# Side-chain changes in a nanobody designed against a HicB family antitoxin

The target was a type II toxin-antitoxin system HicB family antitoxin from Dyadobacter.

Target sequence: MKKPKIVLEVIKEEDGFSAIADIDDKFIGTQGDNMDELKQNILEVVNLTFSEDGFTYSIDEIELRLPIEKPETLLH

Starting nanobody (VHH), numbered sequentially along the chain: QLQLVESGGGLVQAGGSLRLSCTASGSTFAAGWFRQGPGKEREFVAVIFWDGRTTYYVDSVKGRFTISRDNAKNTLYLQMNSLKSEDTAVYYCAANDLDDPGSSYWGKGTRVTVSS

Predicted starting complex, target first:
């Protein structure tokens, strides 16, 4: 059994943040009022999702990607 | 345990419209649409959260697709306008249970084919 790499897309909202993922056919969606709360909720959801497979994650093992355009996209 | 059933797929000409539906057997917190085109990995399309107002779309569909939900019917919708051949894919509904944030459910998919 191979420990999945965890990558979530972060969505910035007017009043908070959301995160979504499709990892090994598991859909993850969660929210937070600020980035600290979002990270706490991500950590909880990821560990709930993969605990039956025997995996435990720290926040350092979770990659967050912003859905906003990169600076180089603005130069094009 | 949630069951998700998609409907509304079909064959449509480029520039046309389709409306996809996904009926859940219970309440969802986050629900969204993903798609898998021929020879491609499944990709995110759109998501909507339980408040009915928090939405996000992949850049390629912004302005053309609208996600919505009717919580009284436990139903998720994707209105697809100005369809392009690159929108051809199997569209999957995905959700987690409102009260179980670690849960994950997928529908069987509905096929959308956009012809030129």
């Amino acid at each position: 059994m191979k420990k999945p790499k965890i990558v979530l897309e972060v969505i910035k909202e007017e009043d908070g943040f959301s995160a979504i993922a499709d990892i090994d056919d598991k859909f993850i969606g969660t929210q937070g009022d600020n980035m600290d709360e979002l990270k706490q909720n991500i950590l909880e959801v990821v560990n709930l999702t993969f605990s039956e497979d025997g995996f435990t994650y720290s926040i350092d093992e979770i990659e967050l990607r912003l859905p906003i355009e990169k600076p180089e996209t603005l130069l094009h | 345990q949630l069951q998700l059933v998609e409907s509304g797929g079909g064959l449509v000409q480029a520039g046309g419209s389709l409306r996809l539906s996904c009926t859940a057997s219970g309440s969802t917190f986050a629900a969204g649409w993903f798609r898998q085109g021929p020879g491609k990995e499944r990709e995110f399309v759109a998501v909507i959260f339980w408040d009915g107002r928090t939405t996000y779309y992949v850049d390629s569909v912004k302005g053309r697709f609208t996600i919505s939900r009717d919580n009284a019917k436990n139903t998720l919708y994707l209105q697809m306008n100005s369809l392009k051949s690159e929108d051809t894919a199997v569209y999957y509904c995905a959700a987690n249970d409102l009260d179980d944030p670690g849960s994950s459910y997928w529908g069987k998919g509905t096929r959308v084919t956009v012809s030129s």

All structures and effects on binding were computed rather than measured, with each outcome reflecting how a structure prediction model rated the interface.

## 1. Phe49Ser + Ser104Pro

Phe49Ser + Ser104Pro was a poorer predicted binder than the starting design, which remained the current lead. Binder Phe49 had rested against target Ser18, Gly29, Thr30 and Gln31, while binder Ser104 had hydrogen-bonded to the backbone of target Phe27. The variant could not be placed reliably. Serine lacks the ring that covered those strand residues and proline cannot donate a hydrogen bond, so either change could have been responsible.

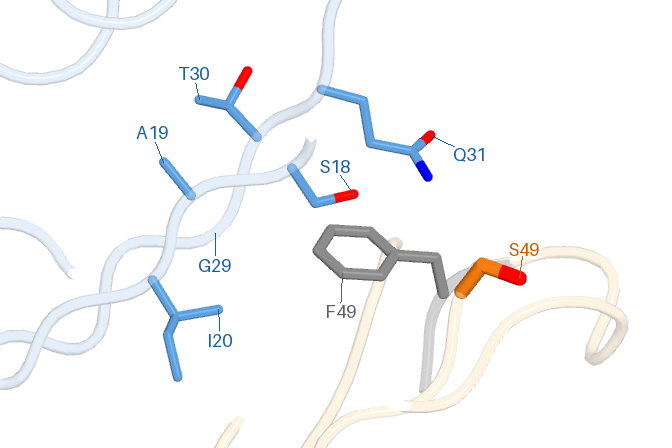
Phe49Ser is overlaid on the earlier pose near target Ser18, Ile20 and Gly29 to Gln31, with the old side chain gray, the new one orange and target residues blue. Each close-up shows one of several predicted models, with close polar atoms joined by dashes; the text goes by what most predictions agree on, which may be fewer bonds.

## 2. Thr54Val + Asn96Gln

Thr54Val + Asn96Gln was predicted to bind better and became the current lead. Binder Val54 lay against target Glu13, as threonine had. Binder Gln96 kept the hydrogen bond to the target Gly29 backbone and, being one methylene longer, also packed along target Phe27, Ile28 and Gly29.

Elsewhere, binder Phe44 gained contact with target Ala21, Asp22 and Phe27. Binder Phe29 and Ala30 lost their packing on target Gln31 and Gly29, respectively, and the binder Gly102 backbone lost a hydrogen bond to target Thr49. Closer packing around target Phe27 may have outweighed these losses, although neither change was tested alone.

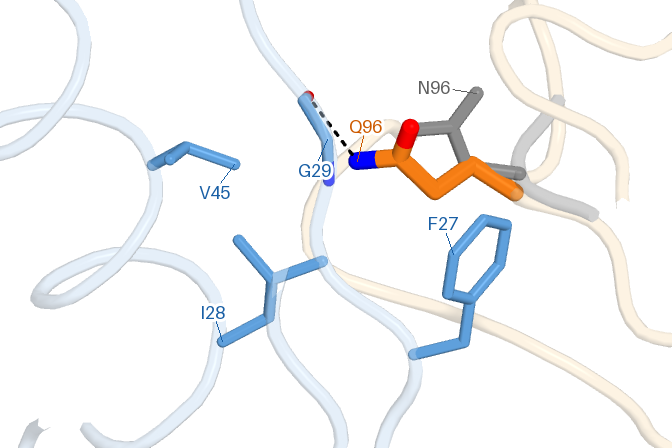
Asn96Gln is shown with target Phe27, Ile28, Gly29 and Val45.

## 3. Val54Ile + Ser104Asp

Val54Ile + Ser104Asp scored far below the current lead. Binder Val54 had contacted target Glu13, and binder Ser104 had touched target Phe27 and hydrogen-bonded to its backbone. No dependable complex emerged. Aspartate may have been unsuitable because it lacks serine's hydroxyl donor and brings negative charge near target Asp25, but the larger isoleucine could also have contributed.

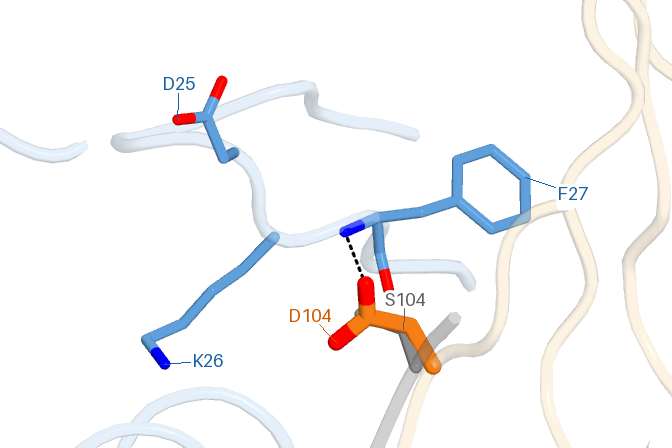
Ser104Asp is shown beside target Asp25, Lys26 and Phe27.

## 4. Val54Arg + Gln96His

Together, Val54Arg + Gln96His were predicted to be strongly deleterious. The binding arrangement became uncertain, so there was no evidence that the new arginine paired with target Glu13. At binder position 96, a rigid histidine ring may have been unable to follow target Phe27 to Gly29 and reach the backbone as glutamine had.

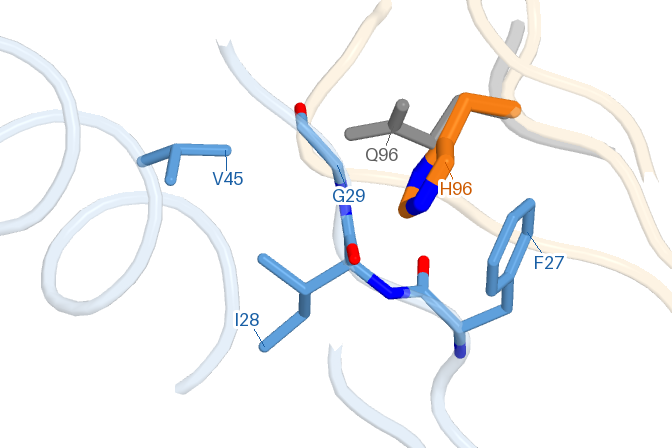
Gln96His is superimposed on the earlier pose with target Phe27, Ile28, Gly29 and Val45.

## 5. Phe29Met + Val47Leu

Phe29Met + Val47Leu gave a much poorer predicted binder. In the current lead, binder Phe29 only grazed target Gly29 to Gln31, whereas binder Val47 sat against the hydrophobic pair of target Ile20 and Phe27. The variant had no well-defined placement. Leucine is also hydrophobic but reaches farther than valine and may have crowded this patch, though the methionine's share was unknown.

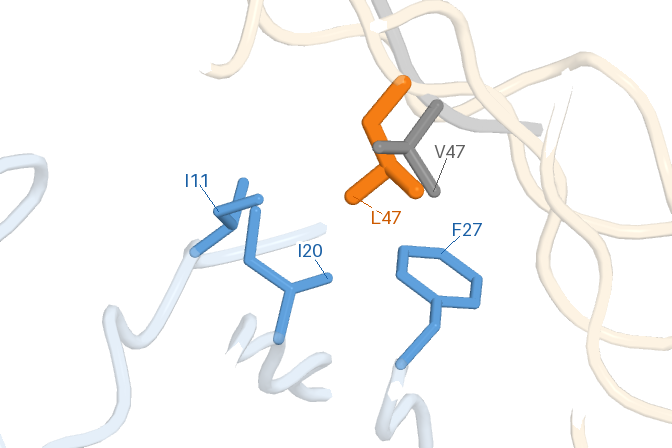
Val47Leu appears with target Ile11, Ile20 and Phe27.

## 6. Asp51Asn + Val54Thr

Asp51Asn + Val54Thr scored below the current lead. Local contacts changed little: binder residue 51 still brushed target Gln31, and residue 54 still met target Glu13. However, binder Phe44 lost its packing on target Ala21, Asp22 and Phe27, while binder Phe29 settled onto target Gly29 to Gln31. This partly reversed the shift in variant 2, suggesting that the Phe44 contacts were the more valuable set.

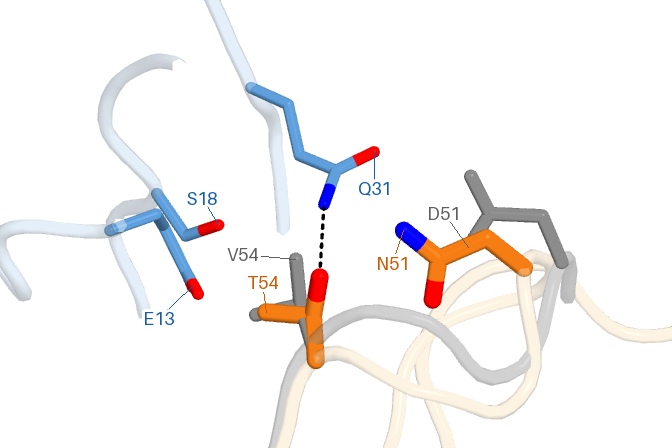
Asp51Asn and Val54Thr are shown with target Glu13, Ser18 and Gln31.

## 7. Ala94Trp

Ala94Trp was predicted to bind far worse than the current lead. The methyl group of binder Ala94 had touched target Phe27, which was also surrounded by binder Phe34, Phe44 and Val47. With tryptophan, the complex could not be modelled with confidence. This single change suggested that the space around the target ring was too tight for an indole.

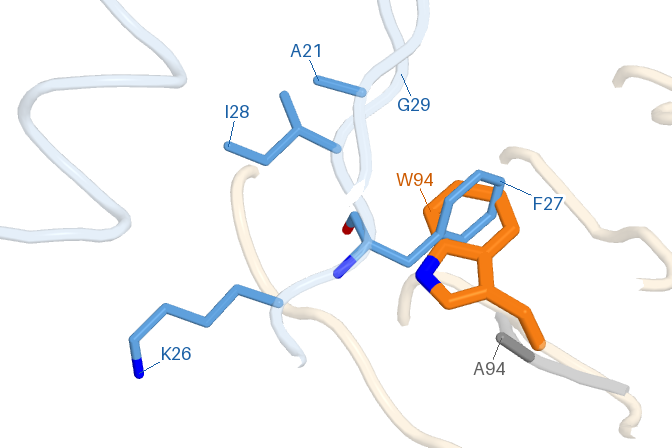
Ala94Trp is laid over the earlier pose beside target Ala21 and Lys26 to Gly29.

## 8. Val47Met + Gln96Val

By the score, Val47Met + Gln96Val was markedly inferior. It yielded no trustworthy structure from which to read new contacts. Valine at binder position 96 has no amide to bond with the target Gly29 backbone, and methionine at 47 may have been too long for the space against target Ile20 and Phe27. The two effects could not be separated.

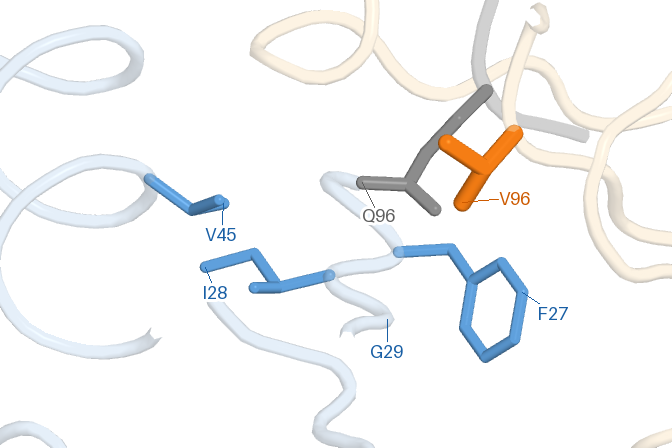
Gln96Val is drawn with target Phe27, Ile28, Gly29 and Val45.

## 9. Ala30Tyr + Ala94Leu

Ala30Tyr + Ala94Leu was predicted to be highly deleterious. Both binder alanines had contacted target Phe27, and enlarging them left the nanobody without a reliable position. As with Ala94Trp, crowding was a plausible cause, since small side chains may be what leaves room for the target ring.

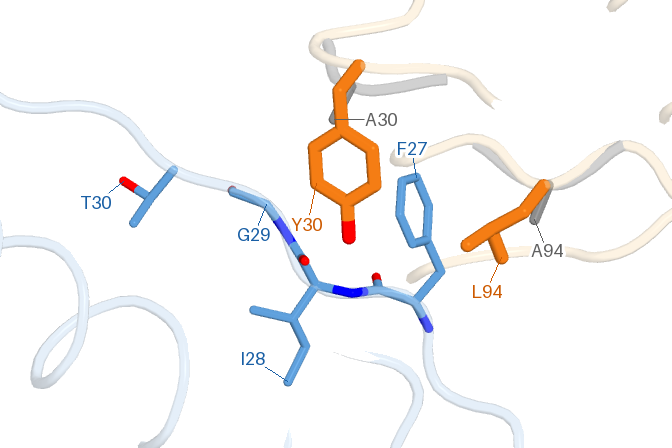
Ala30Tyr and Ala94Leu are overlaid on the earlier pose with target Phe27 to Thr30.

## 10. Val54Thr + Gln96Glu

The variant carrying Val54Thr + Gln96Glu was a poorer predicted binder. Binder Thr54 added a hydrogen bond to target Glu13, and binder Glu96 retained the packing along target Phe27 to Gly29 and the backbone bond. As in variant 6, binder Phe44 lost target Ala21, Asp22 and Phe27, while binder Phe29 gained target Gly29 to Gln31. Both variants contained Val54Thr, which hinted that valine supported the favored arrangement. Placing a charged glutamate against the strand may have carried its own cost.

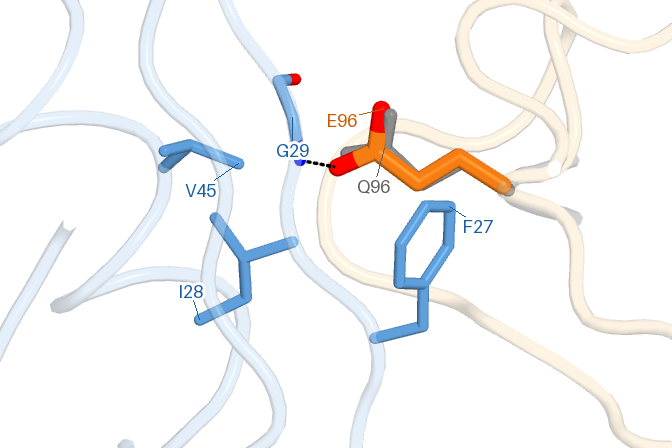
Gln96Glu is shown near target Phe27, Ile28, Gly29 and Val45.

## 11. Gly102Gln

Gly102Gln was predicted to bind worse than the current lead. Binder Gly102 had scarcely reached Leu48 and Thr49 on the target helix, whereas glutamine packed against both, and binder Phe49 also gained target Ile20. These added contacts did not explain the outcome. The binder loop may have needed the backbone freedom of glycine.

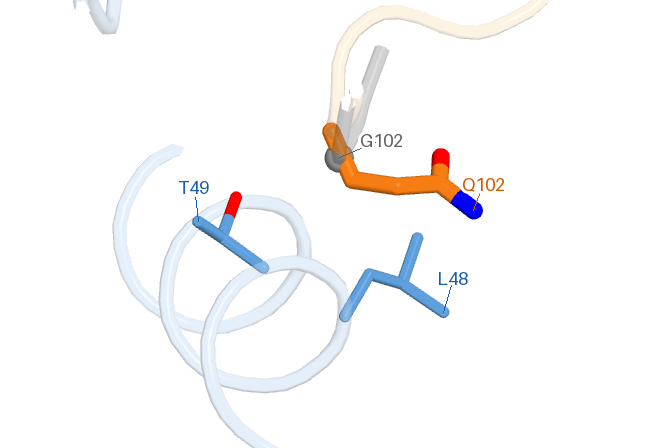
Gly102Gln appears beside target Leu48 and Thr49.

## 12. Phe49His + Arg53His

Phe49His + Arg53His scored far below the current lead, and its orientation on the target was unresolved. Binder Phe49 had covered target Ser18 and Gly29 to Gln31, while binder Arg53 had only skimmed the target loop residue Asp15. The smaller, more polar histidine may have covered the strands poorly, although losing a positive charge near an acidic loop could also have mattered.

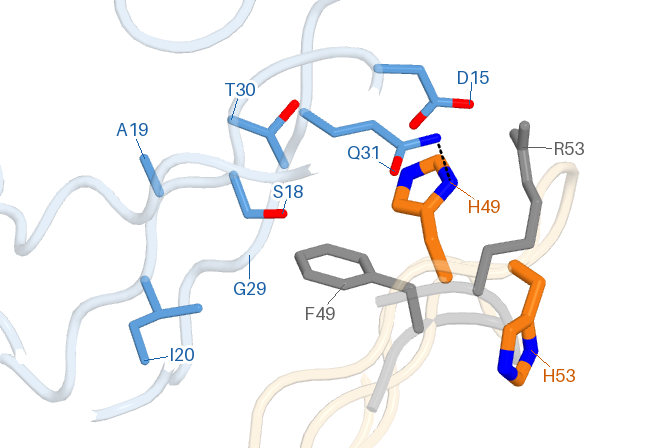
Phe49His and Arg53His are shown with target Asp15, Ser18 to Ile20 and Gly29 to Gln31.

## 13. Phe49Thr

Phe49Thr alone produced a far poorer predicted binder, with no credible docking arrangement. This isolated the importance of binder Phe49. Target Gly29 has no side chain and probably leaves a flat patch near target Ser18, Thr30 and Gln31, which a phenyl ring can cover but a short, branched threonine cannot.

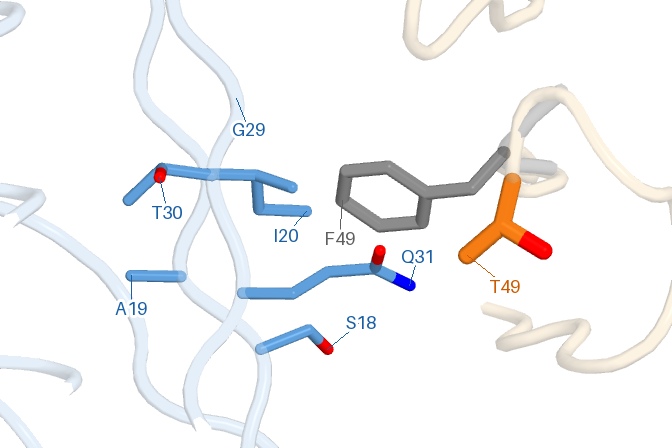
Phe49Thr is superimposed on the earlier pose with target Ser18 to Ile20 and Gly29 to Gln31.

## 14. Phe29Tyr + Trp50Arg

Phe29Tyr + Trp50Arg was superior by the score, and both changes were carried forward. Binder Phe29 had made only glancing contact with target Gly29 to Gln31, whereas tyrosine, with its added hydroxyl, hydrogen-bonded to Gln31. Binder residue 50 had no persistent target contact before or after, and binder Trp106 lost its packing on target Phe27. The new bond was a plausible source of the gain, but arginine's charge may also have suited this acidic target from a distance.

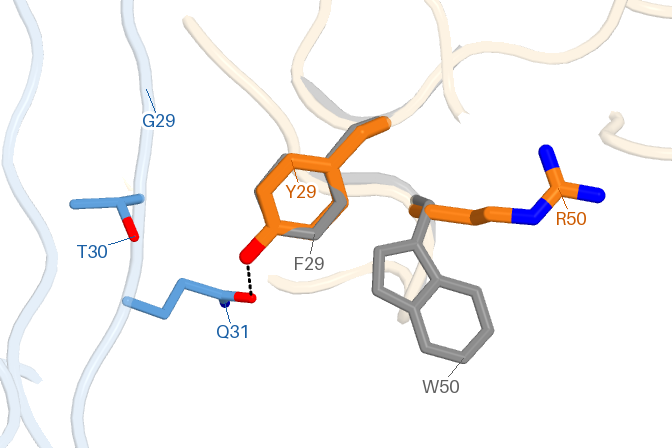
Phe29Tyr and Trp50Arg are drawn with target Gly29, Thr30 and Gln31.

## 15. Pro101Leu

Pro101Leu was predicted to be beneficial and was added to the current lead. Both proline and leucine at this binder position made only marginal contact with Val45 and Thr49 on the target helix, so the contacts offered no explanation. Removing proline's backbone constraint may have let the loop sit more comfortably.

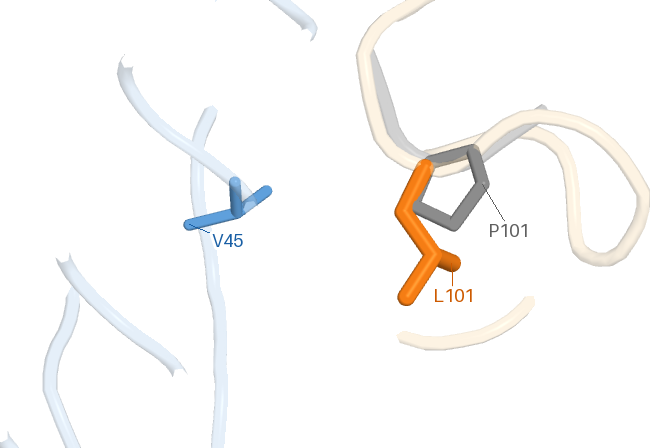
Pro101Leu is shown next to target Val45.

## 16. Arg53Lys + Gln96Asn

Arg53Lys + Gln96Asn was predicted to bind worse. In the current lead, binder Arg53 now formed salt bridges with both target Glu13 and Asp15, but lysine kept only the one to Asp15. Binder Asn96 preserved the bond to the target Gly29 backbone but lost the packing on Ile28 and Gly29. Binder Ala30 gained contact with target Gly29, and binder Trp106 stopped packing against target Asp25. Arginine's broad guanidinium group and glutamine's extra length may both have been useful.

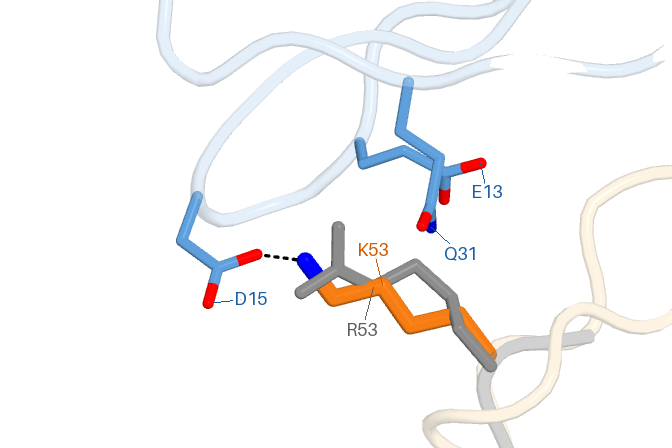
Arg53Lys appears with target Glu13, Asp15 and Gln31.

## 17. Phe49His + Gly102Tyr

Phe49His + Gly102Tyr was greatly inferior by the score and gave no reliable complex. Binder Phe49 had spanned target Ser18, Ile20 and Gly29 to Gln31, while binder Gly102 had lightly touched target Leu48 and Thr49. The outcome was consistent with the single changes in variants 11 and 13, so reduced strand coverage and a less flexible loop may both have contributed.

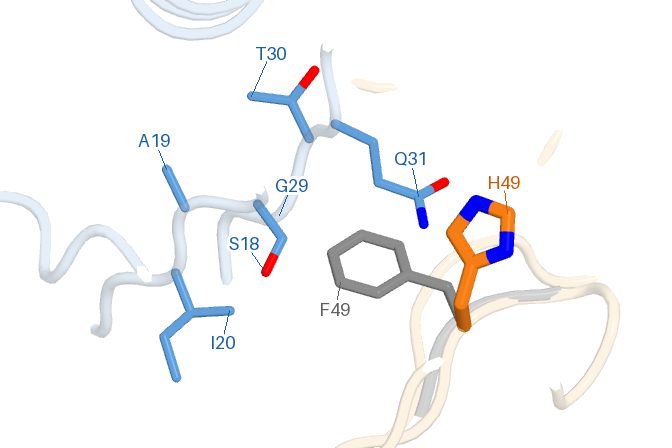
Phe49His is laid over the earlier pose near target Ser18 to Ile20 and Gly29 to Gln31.

## The best design and what the predictions favored

The best design was variant 15, carrying Phe29Tyr + Trp50Arg + Thr54Val + Asn96Gln + Pro101Leu. It was a far better predicted binder than the starting design, and its interface was modelled with confidence.

Final sequence: QLQLVESGGGLVQAGGSLRLSCTASGSTYAAGWFRQGPGKEREFVAVIFRDGRVTYYVDSVKGRFTISRDNAKNTLYLQMNSLKSEDTAVYYCAAQDLDDLGSSYWGKGTRVTVSS

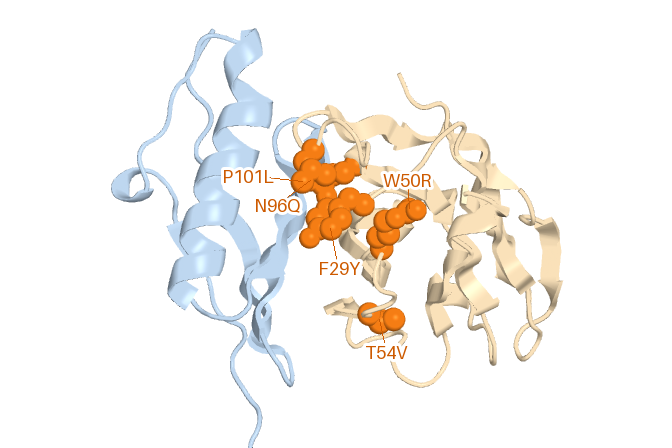
The whole final complex is shown with the target pale blue, the binder pale orange and side chains that differ from the start as orange spheres.

The predictions favored a close hydrophobic fit over the target's strands. Target Phe27 was enclosed by aromatic binder Phe34 and Phe44 together with small Ala30, Val47 and Ala94, while binder Phe49 covered the patch around target Gly29. Binder Gln96, Ser104 and Trp106 supplied hydrogen bonds to the target backbone at Gly29, Phe27 and Asp25, respectively.

Around this core, the favored design met acidic residues with arginines: binder Arg42 paired with target Asp22 and Asp25, and binder Arg53 with target Glu13 and Asp15. Binder Tyr29 and Asp51 hydrogen-bonded to target Gln31, and binder Thr55 to target Glu13 and Ser18. Near the target helix, single changes supported binder Leu101 and Gly102, whereas support for binder Tyr29, Arg50, Val54 and Gln96 came only from paired changes.

The predictions most directly disfavored replacing binder Phe49 with a smaller polar residue or adding bulk at Ala94 or Gly102. Paired changes also argued against enlarging binder Ala30 or Val47 and against replacing Arg53, Gln96 or Ser104. Added contacts did not by themselves ensure better predicted binding, and the preferred designs kept both the packing around target Phe27 and the bonds to its strand.